The target is the AraC effector-binding domain-containing protein, a bacterial protein; domains of this kind typically sense small molecules for gene regulators.

Target sequence: MQTYTVINKPTIFLIGIQCRTSNAPEEGSRDIPRLWEKFYTEDIINQIPHKCSQEIMALYCDYEGDYTQPYSCVIGCPVSSLEQIPDGMVAKVIPEGSYAVFSAIGEHPQSLIETWGKIWQTPLKRTYTGDYEVYGEKFFSDSAKEVSVFIAIE

Starting binder, a three-helix minibinder: MERRREQLLLVAMSGDANFQIWFVMADSDEAYDEVLDNAIYFLERLIEIAEALLAREDDPKVREYLEKFKEALEEFREEARRRRQ

Predicted complex (target, then binder):
């Protein structure tokens, strides 16, 4: 059984590339993988200015309601300034607030798949103000052993 | 750390595709077949990327994931053939 912790997070500024999609499986399975492909093939990570860490974030935001409705997916990096937004990119402000944090520990991508399944089965008072995956030091220095998932809650 | 990050970015890409969940959520033959087509397309792109990385420098992690991608692609292509019959 995977547990979660609740933490308070400060505001995070994110610059990255986005798509508009949904959990309709034919849409999500098309749009999100292609956004990742673009992030890699266009070398987006090296074009984001003012990065404040080496983390990569996948943000789910701008929900039209809850997870059953359309939303935006943004892949990018946390930054210290939004004053310079490269052509073709977007800036997002992830609100300060309370987040339920789930750790996807184990072989990627199976551990992340299982973690999202647990999130959807967990009774959380989700605000849908920005939910995100963090690919940080434990992913890049530990051979992809951990991805942290932050779910915005009341 | 740049070369290692490219290799692990390939690994990150494989997770965000999350095709297992998409197949579970497909509730019609039409949706299932579209998810299958999307999975085949994306695996072909991942294989291309992995092969380009290995052509520049050998890496056991990239080789491991390349083999996983090829196995998955063959399984999905066989499934697509069966469903067309």
């Amino acid at each position: 059984m995977q547990t979660y912790t609740v933490i308070n997070k400060p505001t995070i500024f994110l610059i990255g590339i986005q798509c508009r999609t949904s959990n309709a499986p034919e849409e999500g399975s098309r749009d999100i993988p292609r956004l990742w492909e673009k992030f890699y093939t266009e070398d987006i990570i090296n074009q984001i200015p003012h990065k404040c860490s080496q983390e990569i974030m996948a943000l789910y935001c701008d929900y039209e309601g809850d997870y059953t409705q359309p939303y935006s997916c943004v892949i990018g990096c946390p930054v210290s300034s939004l004053e310079q937004i490269p052509d073709g990119m977007v800036a997002k402000v992830i609100p300060e607030g309370s987040y339920a944090v789930f750790s996807a520990i184990g072989e990627h991508p199976q551990s992340l798949i299982e973690t999202w399944g647990k999130i959807w089965q967990t009774p959380l008072k989700r605000t849908y103000t920005g939910d995100y995956e963090v690919y940080g030091e434990k992913f890049f220095s530990d051979s992809a052993k951990e991805v942290s998932v932050f779910i915005a809650i009341e | 750390m740049e070369r290692r990050r490219e290799q692990l970015l390939l690994v990150a890409m494989s997770g965000d595709a999350n095709f297992q969940i998409w197949f579970v959520m497909a509730d019609s033959d039409e949706a299932y077949d579209e998810v299958l087509d999307n999975a085949i397309y994306f695996l072909e792109r991942l294989i291309e990327i992995a092969e380009a990385l290995l052509a520049r420098e050998d890496d056991p992690k990239v080789r491991e994931y390349l083999e996983k991608f090829k196995e998955a692609l063959e399984e999905f292509r066989e499934e697509a053939r069966r469903r067309r019959q």

The site is mostly helical. Target residues P25 to Y40 offer a mixed surface: P25, I32, P33 and W36 are apolar, while E26, R30, R34 and E37 carry charge. Beside them lie the apolar L112, I113, W116 and W120, and the aromatic pair F139 and F140. The binder answers with helices 1 and 2. At the start, its W22 packs against P25, G28 and S29, its N38 hydrogen-bonds to S29 and the backbone of E26, and its I49 rests on Y40 and T41.

Both structures and outcomes are computed, not measured: each effect comes from comparing the scores a structure prediction model gives the interfaces. Each mutant is built on the incumbent, the best design so far, and takes its place only by scoring above it.

## Position 8

The first mutant carries L to E at position 8, in helix 1. It scores above the starting design and becomes the incumbent. L8 has no lasting contact with the target, whereas E8 packs against target Y40 and hydrogen-bonds to it. The binder also shifts in its pose, bringing R3 to F140 and the backbone of Q54, and E6 into a salt bridge with K145. The likely reason is that an idle position now has a partner, though the shift may contribute too.

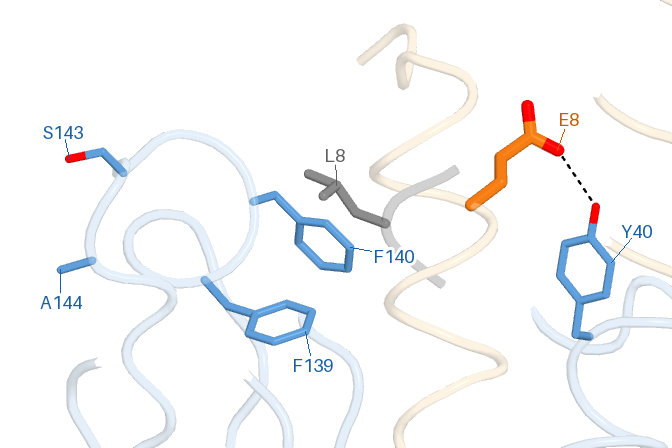
Close-up of L to E at position 8, with the old side chain gray, the new one orange and target residues Y40, F139, F140, S143 and A144 blue. The close-ups each come from a single predicted structure, whose polar contacts are dashed; a bond that most other predictions lack is treated as absent in the text.

## Positions 11, 12 and 49

Three replacements come together: V to A at position 11, A to M at position 12, and I to H at position 49. Predicted affinity increases, and all three are carried forward. V11 packs on target W36, F39, I56 and F140; the smaller A11 keeps only marginal contact. M12 reaches W36 and E37 as well as Y40, which A12 already touched. In helix 2, H49 keeps Y40 and T41 and adds a hydrogen bond to E37. Longer reach at 12 and a polar partner at 49 may outweigh what 11 gives up, but the trial cannot divide the credit.

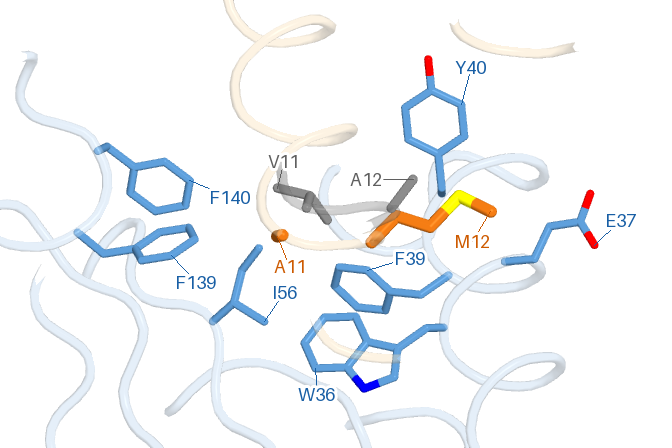
Close-up of V to A at position 11 and A to M at position 12, with target residues W36, E37, F39, Y40, I56, F139 and F140.

## Position 17

Here A to T at position 17 is the only replacement. The mutant scores far below the incumbent, which stays. A17 sits in helix 1 against target L112; T17 has no lasting contact. Nearby, Q20 gains a hydrogen bond to Q110, but R5 loses Y40 and L10 loses H108. A plausible reading is that a polar hydroxyl suits this apolar neighborhood poorly.

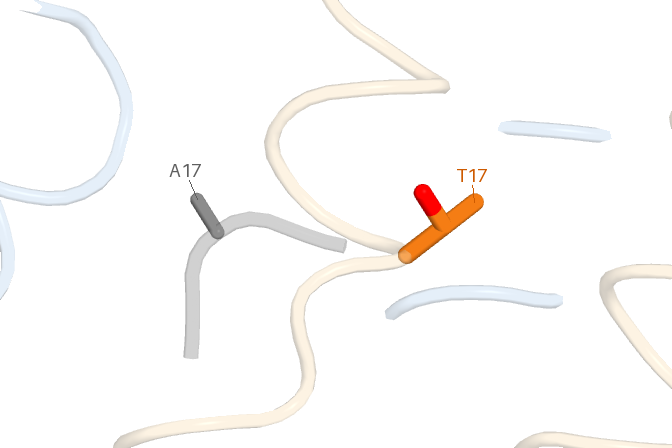
Close-up of A to T at position 17, with the old binder laid onto the new pose; no target residue is close enough to be drawn.

## Positions 8, 10 and 61

This mutant combines E to F at position 8, L to I at position 10, and K to R at position 61. It is predicted to bind worse, so the incumbent stays. F8 still packs on target Y40 and no longer places a negative charge near D43. I10 gains W36, Y135 and F140 but gives up H108 and K145, including L10's backbone hydrogen bond to H108. In helix 3, K61 has a salt bridge with D142, while R61 sits near the like-charged K145. That lost charge pairing may hurt, but the three effects are not separated.

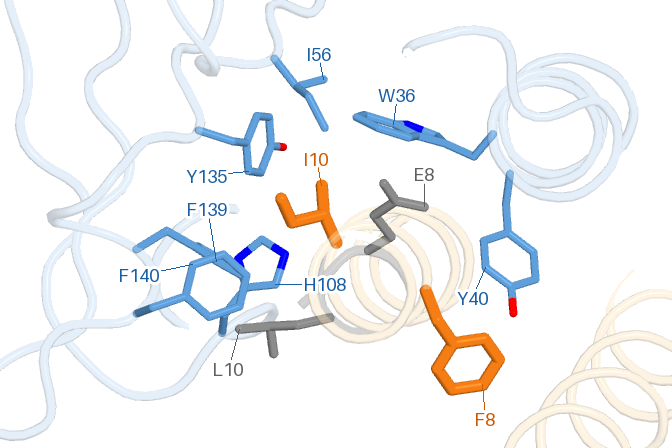
Close-up of L to I at position 10 and E to F at position 8, with target residues W36, Y40, I56, H108, Y135, F139 and F140.

## Position 7

Now Q to L at position 7 is tried alone. Predicted affinity decreases by a large margin, and the incumbent is kept. Q7 packs on target F140; L7 finds no lasting contact, and the whole pose moves. M12 picks up F139 and M13 picks up W36, yet R5 and E8 both lose Y40. The contacts show what is lost but not why an apolar side chain fails to settle beside an aromatic one.

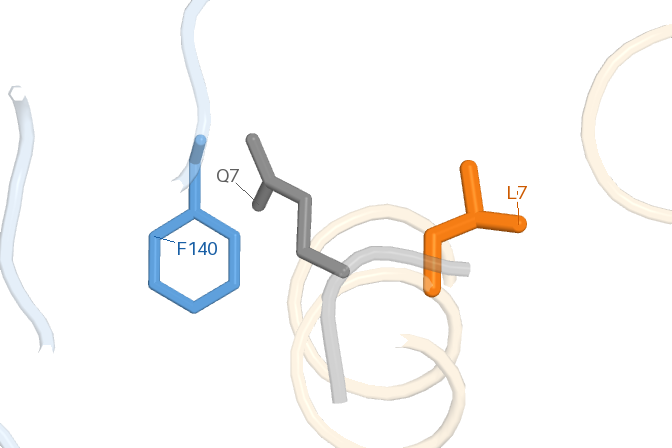
Close-up of Q to L at position 7, with target residue F140.

## Positions 4, 8, 13 and 42

Four replacements enter together: R to E at position 4, E to D at position 8, M to Q at position 13, and F to Q at position 42. The mutant scores far below the incumbent, which remains in place. Position 4 has no lasting contact either way. D8 still packs on target Y40, Q13 only grazes H108 and F139, and Q42 keeps P33 while adding a hydrogen bond to E37. The pose shifts, and R5, Q7 and L10 lose Y40, F140 and H108 respectively. One new hydrogen bond evidently does not compensate, but no single replacement can be blamed.

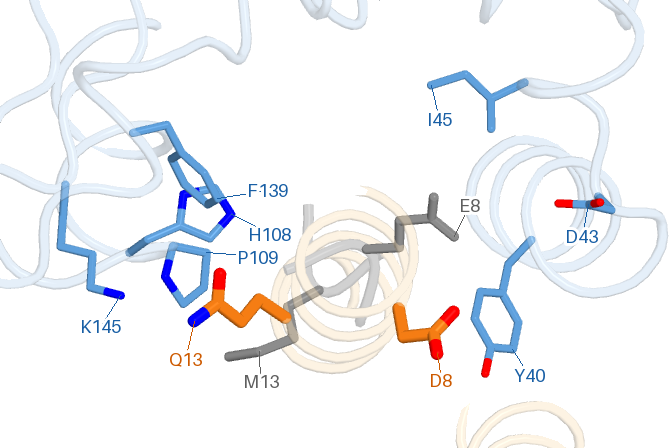
Close-up of E to D at position 8 and M to Q at position 13, with target residues Y40, D43, I45, H108, P109, F139 and K145.

## Positions 16, 17, 22 and 31

The next set is D to A at position 16, A to V at position 17, W to S at position 22, and A to Q at position 31. It is predicted to bind better than the incumbent, and all four replacements are carried forward. V17 packs on target L112 and I113, where A17 reached only L112. S22 gives up the broad packing of W22 on G28, S29, I32 and P33, but keeps P25 and hydrogen-bonds to its backbone. Q31 packs on P25 and hydrogen-bonds to E26, while A16 touches little. V is close to T in size, so its better showing at 17 fits a preference for apolar character, though its partners share the credit.

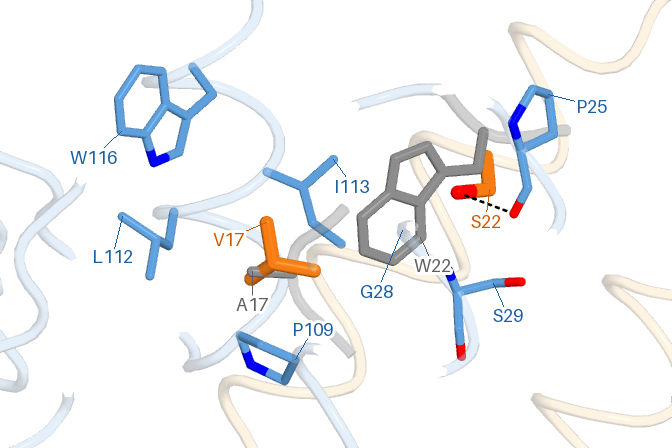
Close-up of W to S at position 22 and A to V at position 17, with target residues P25, G28, S29, P109, L112, I113 and W116.

## Positions 15, 38 and 42

G to N at position 15, N to R at position 38 and F to W at position 42 make up this mutant. It scores far below the incumbent, which stays. N15 and W42 both gain packing, N15 on target P33 and W42 on R34 and E37 besides P33. R38 keeps the bond to the backbone of E26 but loses the one to S29, and brings its positive charge near R30. The pose shifts, and R3 and R5 lose their hydrogen bonds to the target backbone. Like charges at 38 are a plausible cost, not an isolated one.

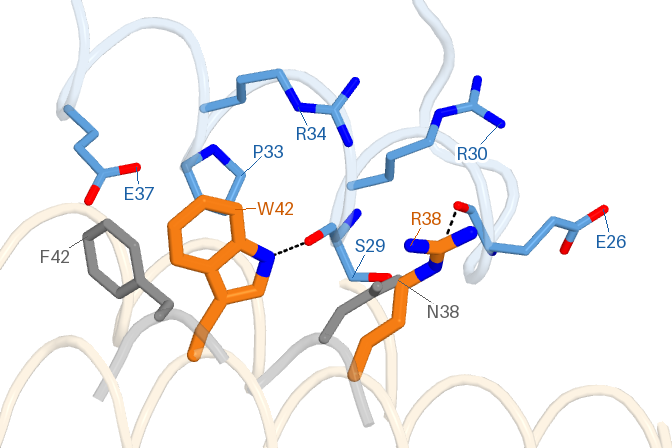
Close-up of N to R at position 38 and F to W at position 42, with target residues E26, S29, R30, P33, R34 and E37.

## Position 13

M to S at position 13 stands alone. The mutant is predicted to bind worse, and the incumbent holds. M13 only grazes target H108 and P109, and S13 only grazes H108. The clearer change is at R3, which loses Q54 and F140. Such slight contacts at position 13 do not explain the result.

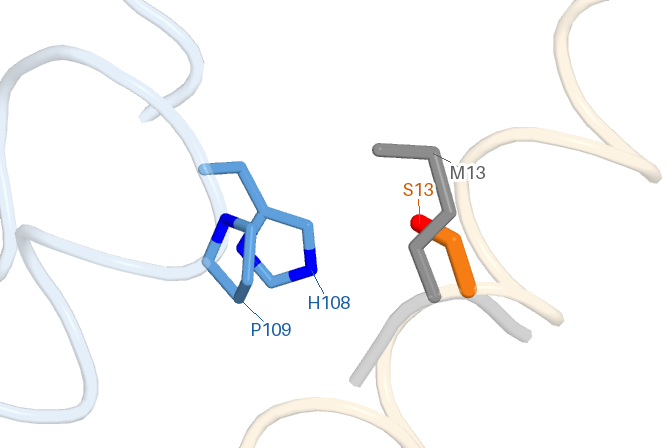
Close-up of M to S at position 13, with target residues H108 and P109.

## Positions 8, 18 and 34

E to L at position 8, N to Q at position 18 and E to A at position 34 are combined. The score is level with the incumbent's, so nothing is carried forward. L8 packs on target Y40, as E8 does, without a negative charge near D43. Q18 keeps I32 and P33 and adds G28; A34 keeps E26 and removes a like charge beside it. With the main packing preserved, a level score is unsurprising.

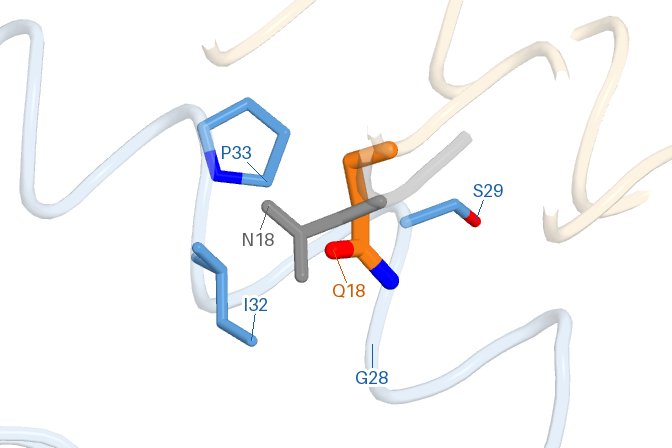
Close-up of N to Q at position 18, with target residues G28, S29, I32 and P33.

## Position 18

N to Q at position 18 is now tested by itself. Predicted affinity is essentially unchanged, and the incumbent stays. Q18 holds target I32 and P33, adds G28 and hydrogen-bonds to N23. The two side chains share the same amide chemistry, which may be why the extra length makes little difference.

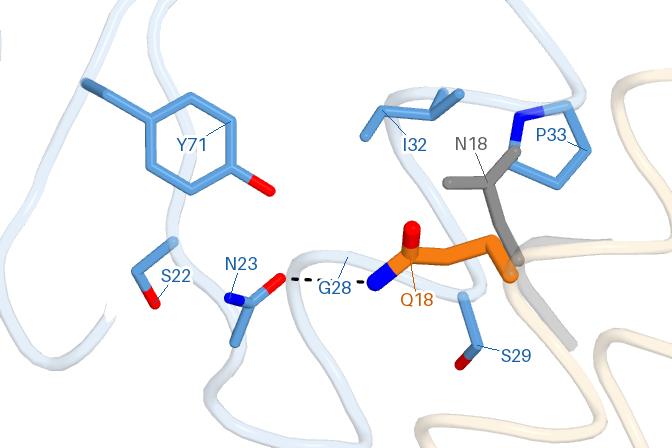
Close-up of N to Q at position 18, with target residues S22, N23, G28, S29, I32, P33 and Y71.

## Positions 1, 9, 17 and 38

This mutant brings in larger side chains: M to W at position 1, L to F at position 9, V to Y at position 17, and N to W at position 38. It scores far below the incumbent, which is retained. Contacts are not lacking: W1 packs on target Q54, G136, E137 and F140, and Y17 reaches Y60, W116 and E133. W38, however, loses both hydrogen bonds of N38, to S29 and to the backbone of E26. Losing that polar pairing may count against the mutant, but the set gives no separate verdicts.

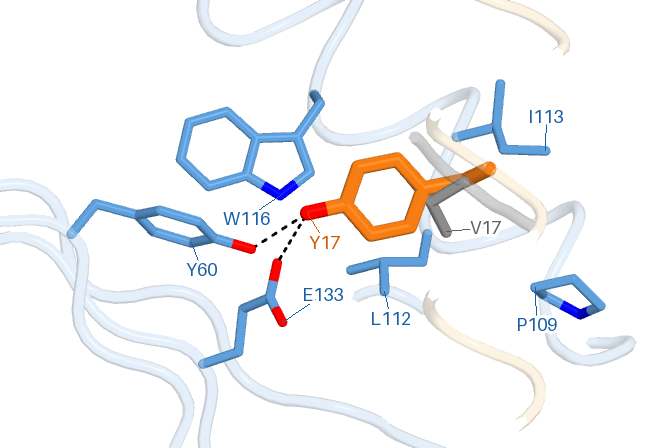
Close-up of V to Y at position 17, with target residues Y60, P109, L112, I113, W116 and E133.

## Positions 5, 25, 26 and 53

The replacements are R to N at position 5, M to E at position 25, A to V at position 26, and L to F at position 53. The mutant is predicted to bind worse, leaving the incumbent in place. R5 has a salt bridge with target D43 and a hydrogen bond to the backbone of Y40; N5 merely grazes Y40. E25 loses M25's packing on N23 and W120, V26 still packs on P25, and F53 has no lasting contact. The lost charge pairing at 5 is one likely contributor among several.

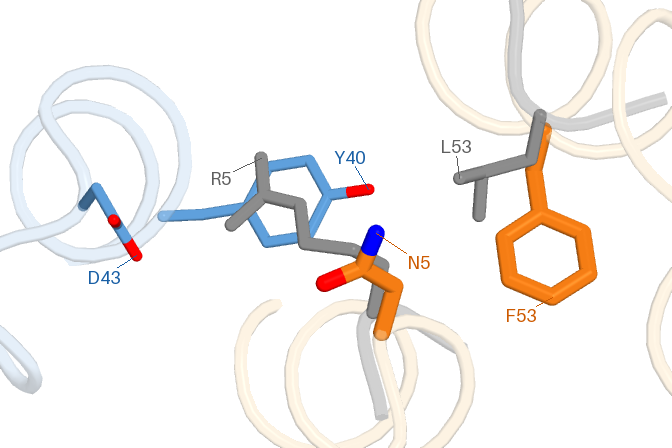
Close-up of R to N at position 5 and L to F at position 53, with target residues Y40 and D43.

## Position 45

R to K at position 45 is a single replacement in helix 2. It scores about the same as the incumbent, which stays. K45 keeps both the packing and the salt bridge with target E37. The preserved positive charge plausibly accounts for the tie.

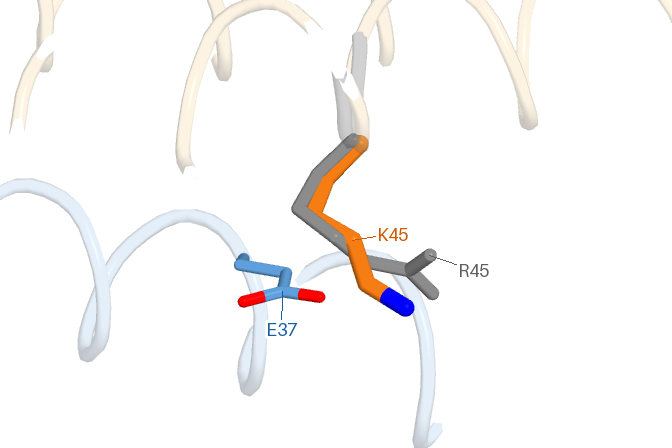
Close-up of R to K at position 45, with target residue E37.

## Positions 8, 13 and 18

E to L at position 8, M to S at position 13 and N to Q at position 18 are made together. There is no real change in predicted affinity, and the incumbent is kept. L8 packs on target Y40, Q18 on G28, I32 and P33. S13 now packs on H108 and hydrogen-bonds to it, unlike S13 alone. That added contact may offset the earlier cost of S at 13.

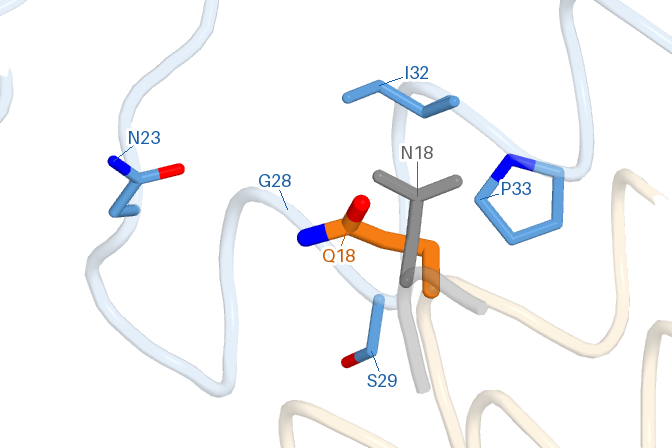
Close-up of N to Q at position 18, with target residues N23, G28, S29, I32 and P33.

## Position 21

Finally, I to L at position 21 is tried alone. The mutant scores level with the incumbent, so I21 remains. I21 packs on target W120, and L21 on W116 as well. Both are apolar and equal in size, which fits the small effect.

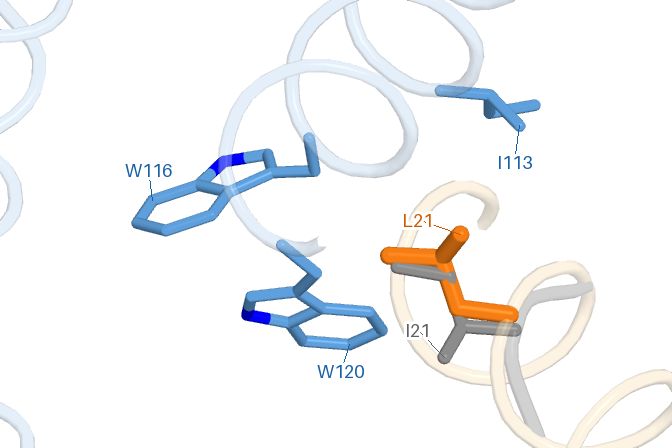
Close-up of I to L at position 21, with target residues I113, W116 and W120.

## The final design

The overall best is the mutant with A16, V17, S22 and Q31, built on the earlier E8, A11, M12 and H49. It scores far above the starting design.

Final binder: MERRREQELLAMMSGAVNFQISFVMADSDEQYDEVLDNAIYFLERLIEHAEALLAREDDPKVREYLEKFKEALEEFREEARRRRQ

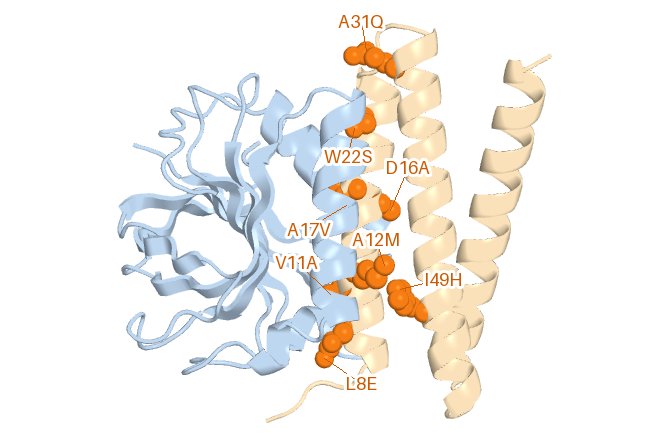
The whole final complex, with the target pale blue, the binder pale orange and the side chains that differ from the start shown as orange spheres.

## What this target wants from a binder

The predictions favor a first helix that changes character along its length. Near its start, R5 pairs with target D43 and the backbone of Y40, and is worth keeping, though its loss was tested only in company. Q7 beside F140 is the firmer lesson, since L alone there scores far worse. Position 8 needs contact with Y40 more than a particular charge: E and L both serve, though L was retested only alongside other changes. M12 spans W36, E37 and Y40 in the favored design.

Position 17 faces L112 and I113 and favors a small apolar side chain. T alone is strongly disfavored, V belongs to a favored set, and the larger Y to a poor one. Position 18 accepts N or Q, and 21 accepts I or L. At 13, M is the safer choice, because S costs predicted affinity alone but not in one combination.

In helix 2, N38 is best left to its hydrogen bonds with S29 and the backbone of E26; R and W there appear only in sets that score far worse. F42 on P33 likewise has no favored replacement, with Q and W both untested alone. Position 45 wants a positive charge facing E37, and either R or K provides it. H49, S22 and Q31 add polar contacts to E37, P25 and E26, but their credit is shared.

The main thing to avoid is judging a replacement by added contacts alone: several mutants gain packing and still score worse, often as contacts elsewhere are lost.